Scientist: The target is a bacterial Cys-tRNA(Pro)/Cys-tRNA(Cys) deacylase.

Target sequence: MSKDKHVSETPATHLLRQAAVPFSEHPYEYVEHGGALEAARQLGLHPHQVAKTLIMEDENARPLVVVMHGDCEVSTKNLARQTGAKRISPCSPETAQKHSGYQVGGTSPFATRKRMPVWIEATLLDFGVMYVNGGRRGYLIGIAPSVVMKVLGAKPVEASLPKS

Starting minibinder: DYLEVFLAEFALEEGEEPGIVMMRVWRVDPSGKETEVLLAFYDLESGSLDAKVKDLPPEEARALLRRLIEEVLR

The two are predicted to dock like this:
Amino acid sequence: MSKDKHVSETPATHLLRQAAVPFSEHPYEYVEHGGALEAARQLGLHPHQVAKTLIMEDENARPLVVVMHGDCEVSTKNLARQTGAKRISPCSPETAQKHSGYQVGGTSPFATRKRMPVWIEATLLDFGVMYVNGGRRGYLIGIAPSVVMKVLGAKPVEASLPKS
Amino acid sequence: DYLEVFLAEFALEEGEEPGIVMMRVWRVDPSGKETEVLLAFYDLESGSLDAKVKDLPPEEARALLRRLIEEVLR
């Protein structure tokens, strides 16, 4: 029975396999508070090409997903304006885990427990490959950025801020 | 204990009808603790089901999946 053959057992990789989406796997040693920059360092990837997945909420506590360059921060003001929200803020770690169904530090935009609107920083779409968490700590996947648009219905935003 | 069911549909091509339904099921105990007990993907075109079950009796999982698929196809 070949249906149970898999490279990794996360909801994200299961979805991508069901959708016949190619992806590369990039395990690394998880470091608490290391974030996308540490993952990029270990894997020899440019941090601008490694994306972080953030679970945020509007003024009515309605959740949304933001896919952002690992070496950038999110302008919540710009994001609120472009999404039509009055105010956007990060979810607490506990709330983010409840919405996504992933552990903090292992949040993938794919196969989240709650269906949430997905926004992607437009400059991520300029890469042939971007790296995003595959659904567990210490595990990135490389995908064409268009996959996030097609599979998740993501919309582009211009909300990046340089990290100091 | 009771079960919470989360369904999400995915279109594989922009502008097309959804082609895959993801089903994630969580057990909630009386204290409110949540544990994922079922992850399944149902292909709407082929009818293929790929499911992983944890700490849920197989007959209960099968009955639940049958009911959810019927509801999706309704």
């Amino acid at each position: 029975m070949s249906k149970d053959k898999h490279v990794s057992e996360t909801p994200a990789t299961h979805l991508l396999r069901q959708a016949a989406v190619p992806f590369s796997e990039h395990p690394y040693e998880y470091v608490e508070h290391g974030g996308a920059l540490e993952a990029a360092r270990q894997l020899g990837l440019h941090p601008h090409q490694v994306a972080k997945t953030l679970i945020m909420e509007d003024e009515n506590a309605r959740p949304l997903v933001v896919v952002m360059h690992g070496d950038c921060e999110v302008s919540t003001k710009n994001l609120a304006r472009q999404t039509g929200a009055k105010r956007i803020s990060p979810c607490s770690p506990e709330t983010a885990q409840k919405h996504s169904g992933y552990q903090v530090g292992g949040t993938s935009p794919f196969a989240t427990r709650k269906r949430m609107p997905v926004w992607i920083e437009a400059t991520l779409l300029d890469f042939g490959v971007m790296y995003v968490n595959g659904g567990r700590r210490g595990y990135l996947i490389g995908i064409a950025p268009s996959v996030v648009m097609k599979v998740l219905g993501a919309k582009p935003v211009e909300a990046s801020l340089p990290k100091s | 204990d009771y079960l919470e069911v989360f369904l999400a549909e995915f279109a594989l091509e922009e502008g097309e009808e959804p082609g895959i339904v993801m089903m994630r099921v969580w057990r909630v105990d009386p204290s409110g603790k949540e544990t994922e007990v079922l992850l399944a993907f149902y292909d709407l075109e082929s009818g293929s089901l790929d499911a992983k079950v944890k700490d849920l009796p197989p007959e209960e999982a099968r009955a639940l999946l049958r009911r959810l698929i019927e509801e999706v196809l309704r």

Every structure and outcome here is a model's prediction, plausible but unverified by experiment.

The first trial changes the binder's R to Q at position 24 and E to K at 34. R24 lies against target P11 and R113 and hydrogen-bonds to the backbone of G101 and A111, while E34 forms salt bridges with target K98 and R113. Does this favour binding or disfavour it?

Colleague: It strongly disfavours predicted binding, and no reliable complex emerges. Glutamine may fall short of those backbone groups, and lysine would face like charges. Either could be responsible.

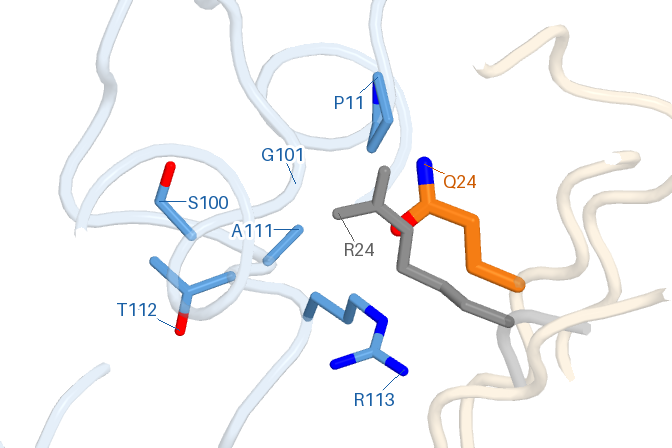
R to Q at binder position 24, with the old side chain gray, the new one orange, and target residues including G101, A111 and R113 blue. Each close-up shows one of several predicted models, with close polar atoms joined by dashes; the description keeps to bonds found in a majority of the models.

Scientist: Next are F to E at position 6, which rests on target R113, and L to S at 39, which rests on target P11 and H14. Would they be worth keeping?

Colleague: No, predicted binding declines steeply, with no dependable placement. Both remove nonpolar surface, which might outweigh any attraction between glutamate and R113.

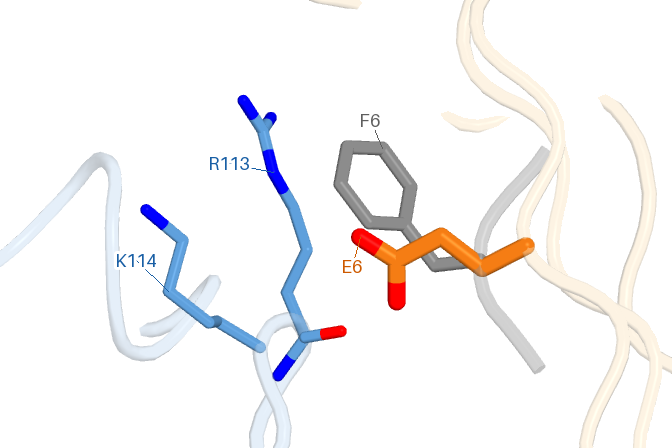
F to E at position 6, laid onto the earlier pose, with target R113 and K114.

Scientist: Take F to P at position 6, beside target R113, with E to N at 34, which pairs with target K98 and R113. Is binding predicted to strengthen or weaken?

Colleague: To weaken greatly, leaving the arrangement uncertain. Proline could disrupt the binder's first strand, and asparagine lacks the charge for salt bridges.

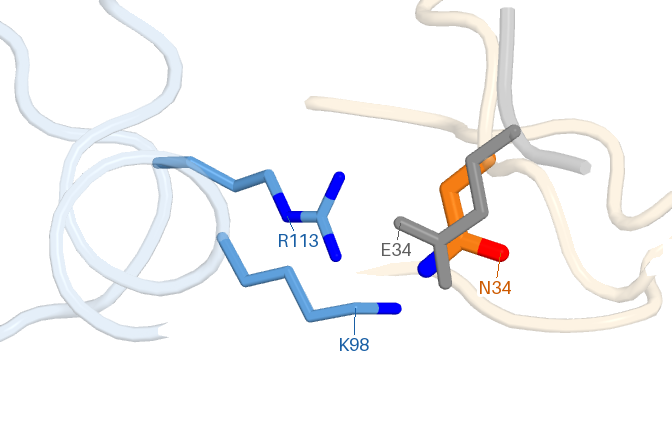
E to N at position 34, laid onto the earlier pose, with target K98 and R113.

Scientist: D50, on the binder's fourth strand, hydrogen-bonds to target Q18. Is D to H at position 50 an upgrade?

Colleague: It's a sideways move in the predictions, so the baseline stays. Histidine only grazes Q18, suggesting that the hydrogen bond contributes little.

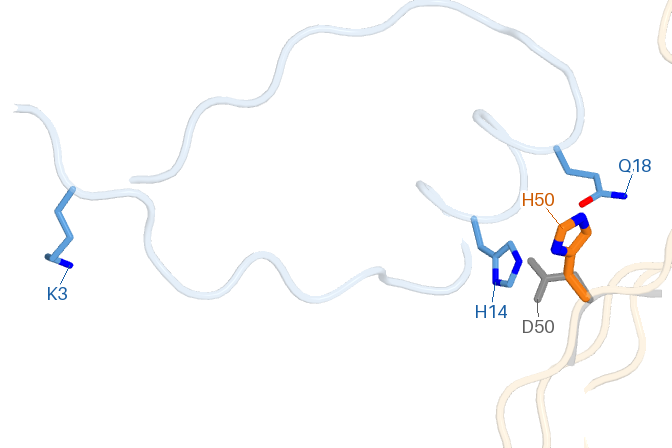
D to H at position 50, with target H14 and Q18.

Scientist: Binder E4 just brushes target R113. Does E to D at position 4 enhance affinity?

Colleague: No, predicted affinity is sharply diminished, and the model can't place the binder with confidence. Aspartate keeps the charge and is just one carbon shorter, so that faint contact doesn't explain the drop.

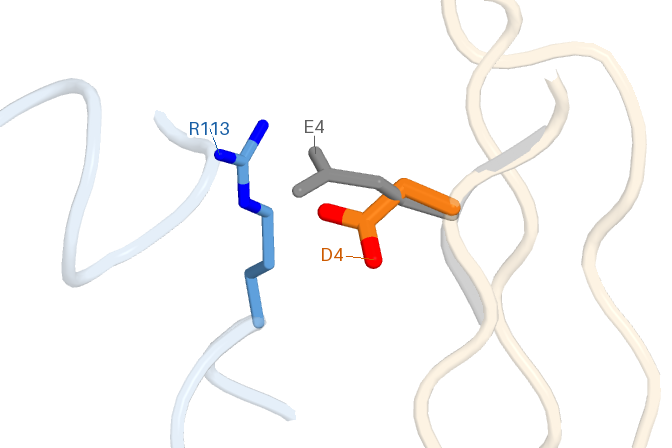
E to D at position 4, laid onto the earlier pose, with target R113.

Scientist: What about F to L at position 6, against target R113, with L to F at 39, against target P11 and H14? Favourable or unfavourable?

Colleague: Unfavourable for predicted binding, with no convincing docking. Both sites stay hydrophobic, so shape may be the problem at one or both.

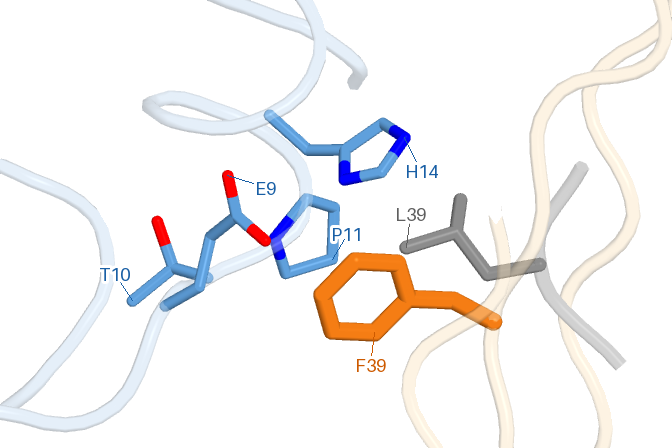
L to F at position 39, with target P11 and H14.

Scientist: Now A to Y at position 11, F to M at 41 and K to E at 52. A11 skims target K150 and V151, F41 covers target H14, L15 and Q18, and K52 leans on H14. Are these worth adopting?

Colleague: No, predicted binding falls a long way and the complex is unresolved. Added loop bulk, a lost ring and a reversed charge are all suspects.

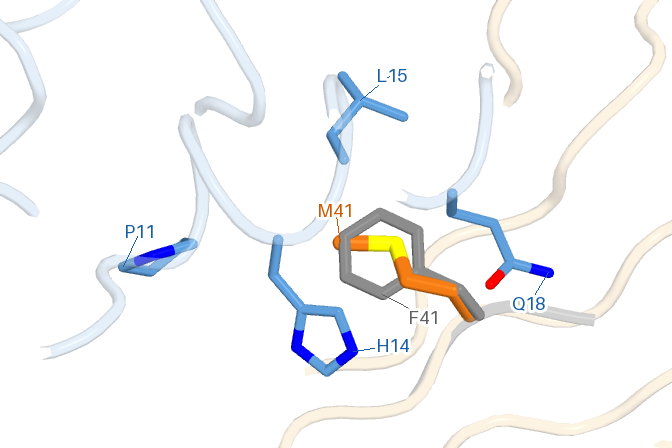
F to M at position 41, with target H14, L15 and Q18.

Scientist: Consider E to Q at position 34 alone, where the glutamate bridges target K98 and R113. Stronger or weaker?

Colleague: Predicted to be much weaker, without a trustworthy binding mode. Glutamine is nearly the same shape, so the negative charge is probably what this basic patch needs.

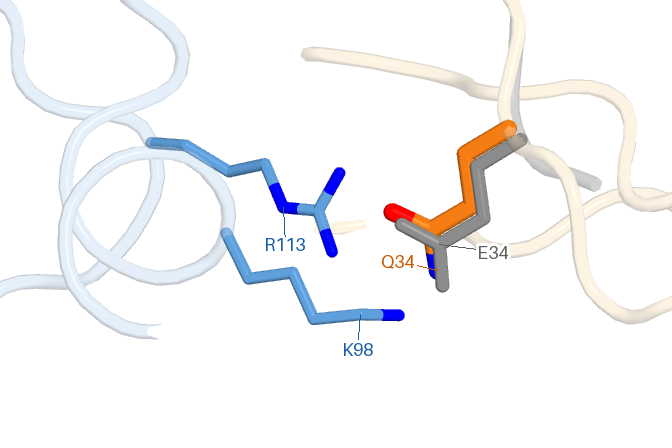
E to Q at position 34, laid onto the earlier pose, with target K98 and R113.

Scientist: This trial combines F to N at position 6, F to Y at 10 and D to H at 50. On the target, F6 touches R113, F10 touches L15, V151 and L152, and D50 hydrogen-bonds to Q18. Is it an upgrade?

Colleague: Yes, a large predicted upgrade, and it becomes the baseline. N6 lies along R113 and hydrogen-bonds to it, Y10 meets L15, R115 and L152, and H50 rests on Q18. Binder E4 gains a salt bridge to R113, though R24 loses its bond to G101. Polar partners around R113 may help, but no single mutation can take the credit.

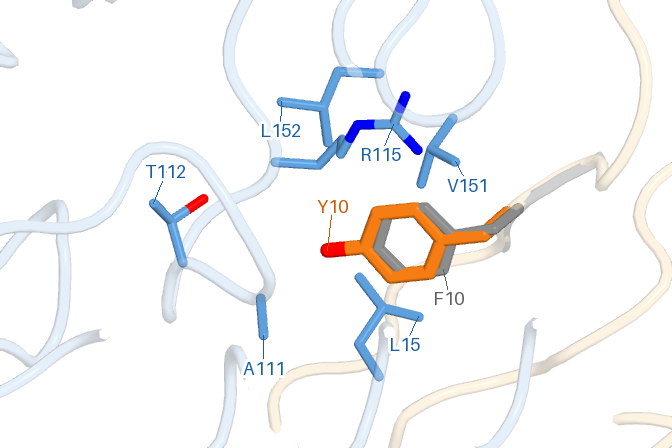
F to Y at position 10, with target L15, A111, R115 and L152.

Scientist: From there, take E to D at position 4, Y to H at 10 and F to L at 41. E4 pairs with target R113, Y10 contacts target L15, R115 and L152, and F41 sits on the helix carrying L15. Is affinity enhanced?

Colleague: No, it's predicted to be greatly diminished, with no settled complex. Smaller side chains at 10 and 41 might leave L15 poorly covered, though the effects can't be separated.

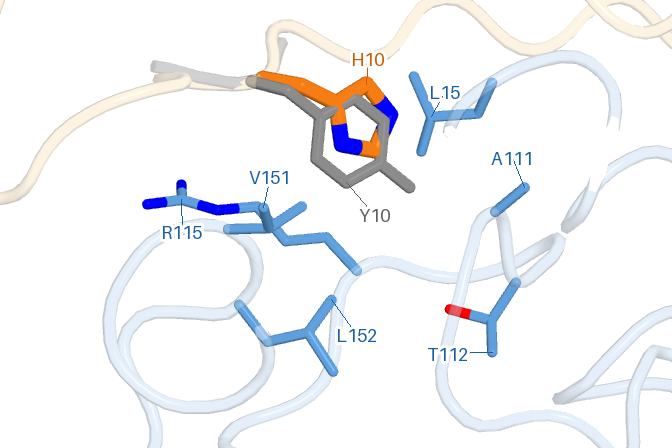
Y to H at position 10, with target L15, R115 and L152.

Scientist: And E to D at position 4 alone, now that E4 has its salt bridge to target R113? Does that favour binding?

Colleague: The predictions favour it, and it joins the baseline. D4 keeps the bridge, and binder R24 regains its bond to target G101. The same mutation hurt the starting design, so the shorter acid's fit probably depends on its surroundings, perhaps the neighbouring N6.

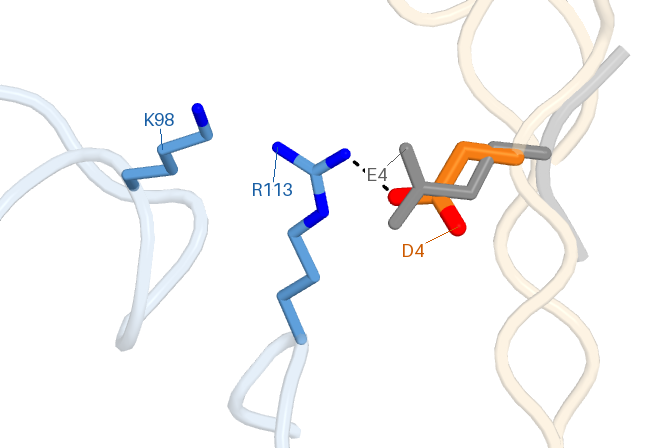
E to D at position 4, with target K98 and R113.

Scientist: Next come A to P at position 11, in a loop, and G to A at 19, on the second strand. Neither residue has a consistent target contact. Worth keeping?

Colleague: Yes, predicted binding improves, and both are carried forward. The proline grazes target K150 and V151, the alanine makes no lasting contact, and binder Y10 picks up V151. Both restrict backbone motion, which may steady the binding shape.

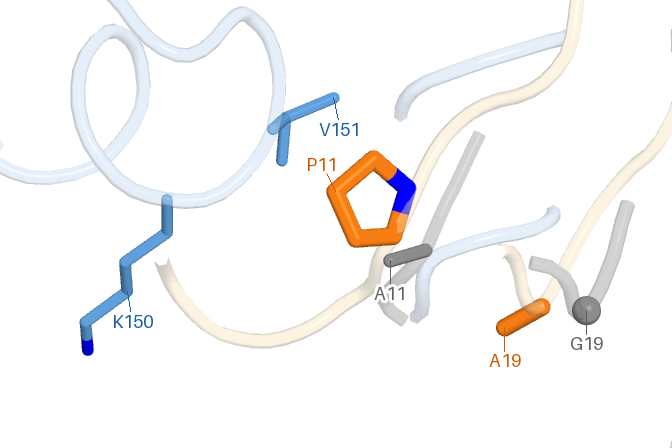
A to P at position 11 and G to A at 19, with target K150 and V151.

Scientist: Then E to F at position 9 and L to M at 12. E9 has a backbone hydrogen bond with target R115, and L12 touches target A19. Does binding strengthen or weaken?

Colleague: It's predicted to strengthen, giving a new baseline. F9 has no persistent contact, but M12 settles against R115 and L152 and forms backbone-to-backbone hydrogen bonds with target K150 and V151. Binder P11 and E13 also engage K150, E13 with another backbone bond. This loop pairing probably outweighs binder L39 leaving H14 and H50 leaving Q18, though either mutation could promote it.

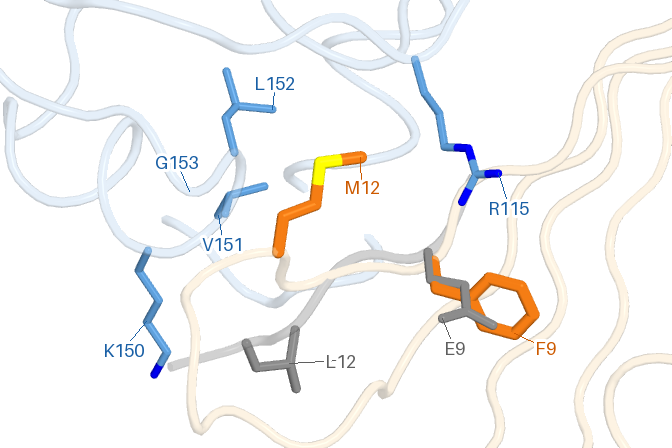
L to M at position 12 and E to F at 9, the old binder laid onto the new pose, with target R115, K150, V151 and L152.

Scientist: Is R to Y at position 24 with E to Q at 34 an upgrade? R24 bonds to the target backbone at G101 and A111, while E34 touches target K98 and pairs with R113.

Colleague: No, it's a major predicted downgrade, with no clear docking. Neutralising position 34 was already damaging alone, and tyrosine is unlikely to reproduce arginine's hydrogen bonds.

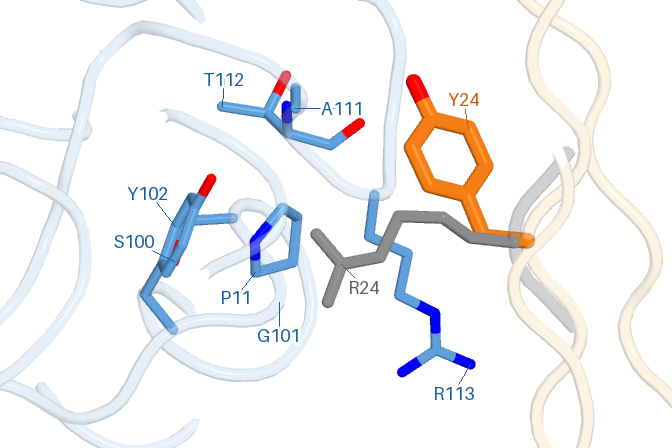
R to Y at position 24, laid onto the earlier pose, with target G101, A111 and R113.

Scientist: Binder K52 now makes no regular target contact. Does K to R at position 52 enhance affinity?

Colleague: No, predicted affinity is comparable, and the baseline stands. Arginine hardly reaches target E9, so a charge-preserving swap at this edge probably matters little.

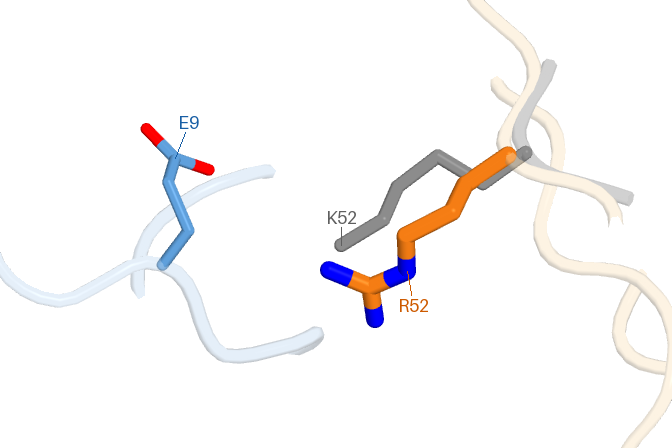
K to R at position 52, with target E9.

Scientist: What of R to Q at position 24 alone? The arginine lies on target P11 and G101 and bonds to the G101 and A111 backbone. Does that favour binding or disfavour it?

Colleague: It disfavours predicted binding. Glutamine only brushes target P11, A111, T112 and R113. Binder H50 regains Q18, but N6 leaves R113 and I20 leaves L15. Arginine's reach and multiple hydrogen-bond donors seem to anchor this region.

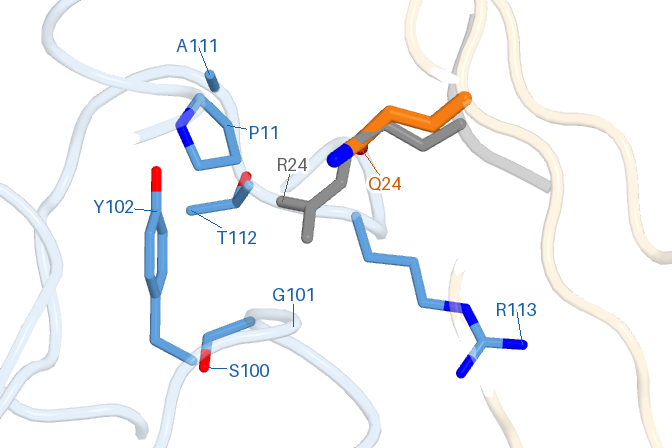
R to Q at position 24, with target P11, G101, A111 and R113.

Scientist: Take N to Q at position 6 and Y to F at 10. N6 rests on target R113, and Y10 contacts target L15, V151 and L152 while hydrogen-bonding to the A111 backbone. Would you keep them?

Colleague: No, predicted binding declines severely and the placement becomes unreliable. Phenylalanine lacks the hydroxyl that probably makes that bond, and glutamine may be too long beside R113. Either might be to blame.

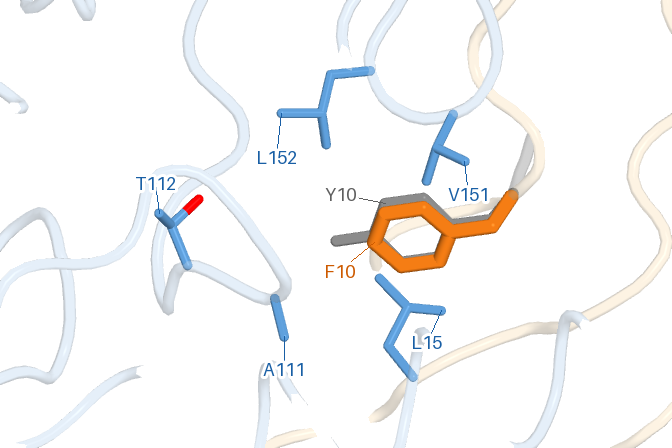
Y to F at position 10, laid onto the earlier pose, with target L15, A111, V151 and L152.

Scientist: How about A to K at position 8, against target R115, and E to R at 16, which skims target K150? Stronger or weaker?

Colleague: Predicted to be weaker. K8 keeps R115 and hydrogen-bonds to target T112, but R16 has no stable contact. Binder P11 loses K150, E13 loses its backbone bond there, and I20 leaves L15. Extra positive charge near R115 and K150 may unsettle the loop pairing.

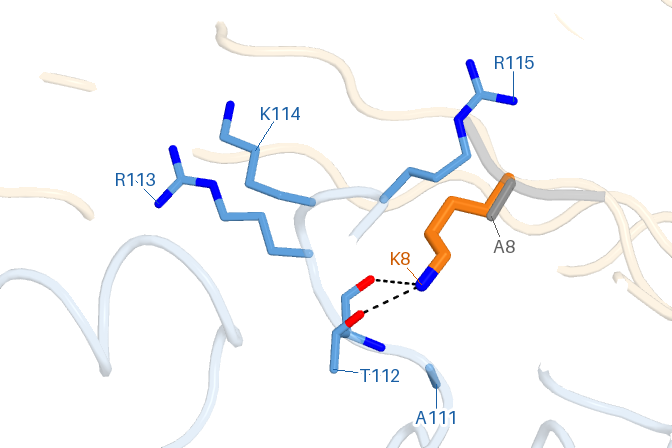
A to K at position 8, with target T112, R113 and R115.

Scientist: Is I to L at position 20 with F to M at 41 an upgrade? I20 touches target L15, Q18 and A19, and F41 touches H14 and L15.

Colleague: No, it's a predicted downgrade. L20 loses L15, although M41 adds Q18, binder M22 reaches L15, and K52 forms a salt bridge with target E9. Branched isoleucine and flat phenylalanine may fit this helix more snugly, but the contacts don't clearly explain it.

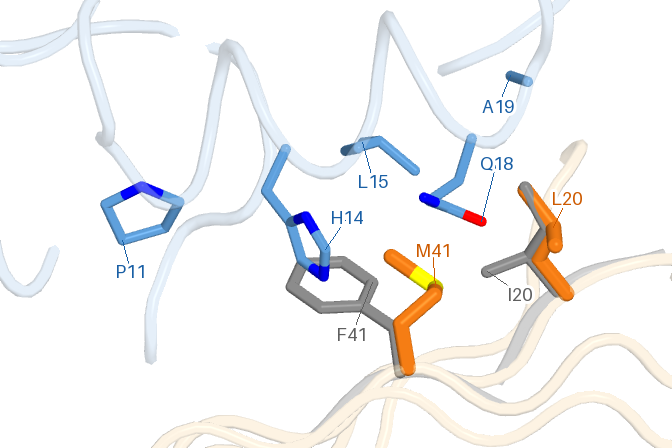
F to M at position 41 and I to L at 20, with target H14, L15, Q18 and A19.

Scientist: Which design comes out best overall?

Colleague: The baseline reached with the mutations at 9 and 12. It carries D4, N6, F9, Y10, P11, M12, A19 and H50, has a confidently modelled interface, and is predicted to bind far better than the start.

Its sequence is: DYLDVNLAFYPMEEGEEPAIVMMRVWRVDPSGKETEVLLAFYDLESGSLHAKVKDLPPEEARALLRRLIEEVLR

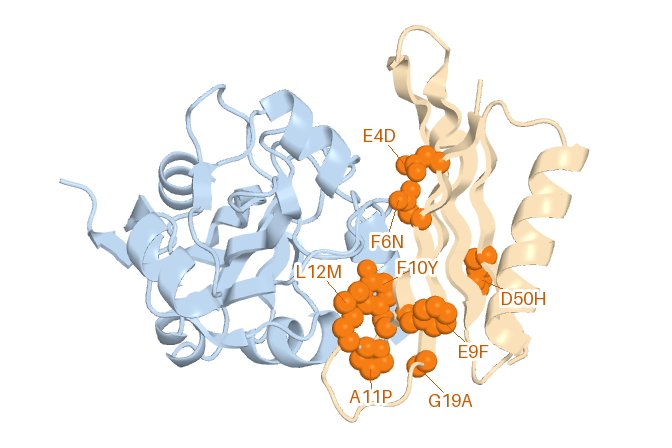
The whole final complex, with the target pale blue, the binder pale orange and the side chains that differ from the start as orange spheres.

Scientist: So what does this target want from a binder?

Colleague: Around target R113, the predictions favour acids at binder positions 34 and 4, with a short polar N6 and the ring of W26 alongside. They favour arginine at 24, reaching the target backbone at G101 and A111. Those single-mutation results at 4, 24 and 34 are the clearest evidence.

Combined mutations support tyrosine at 10 against target L15, V151 and L152, and a binder loop of P11, M12 and E13 that pairs its backbone with target K150 and V151. Hydrophobic I20, L39 and F41 cover the target helix from P11 to A19, while positions 50 and 52 look more tolerant.

The predictions argue against neutralising 34, replacing R24, adding positive charge near target R115 and K150, or assuming that a conservative swap behaves alike in every background.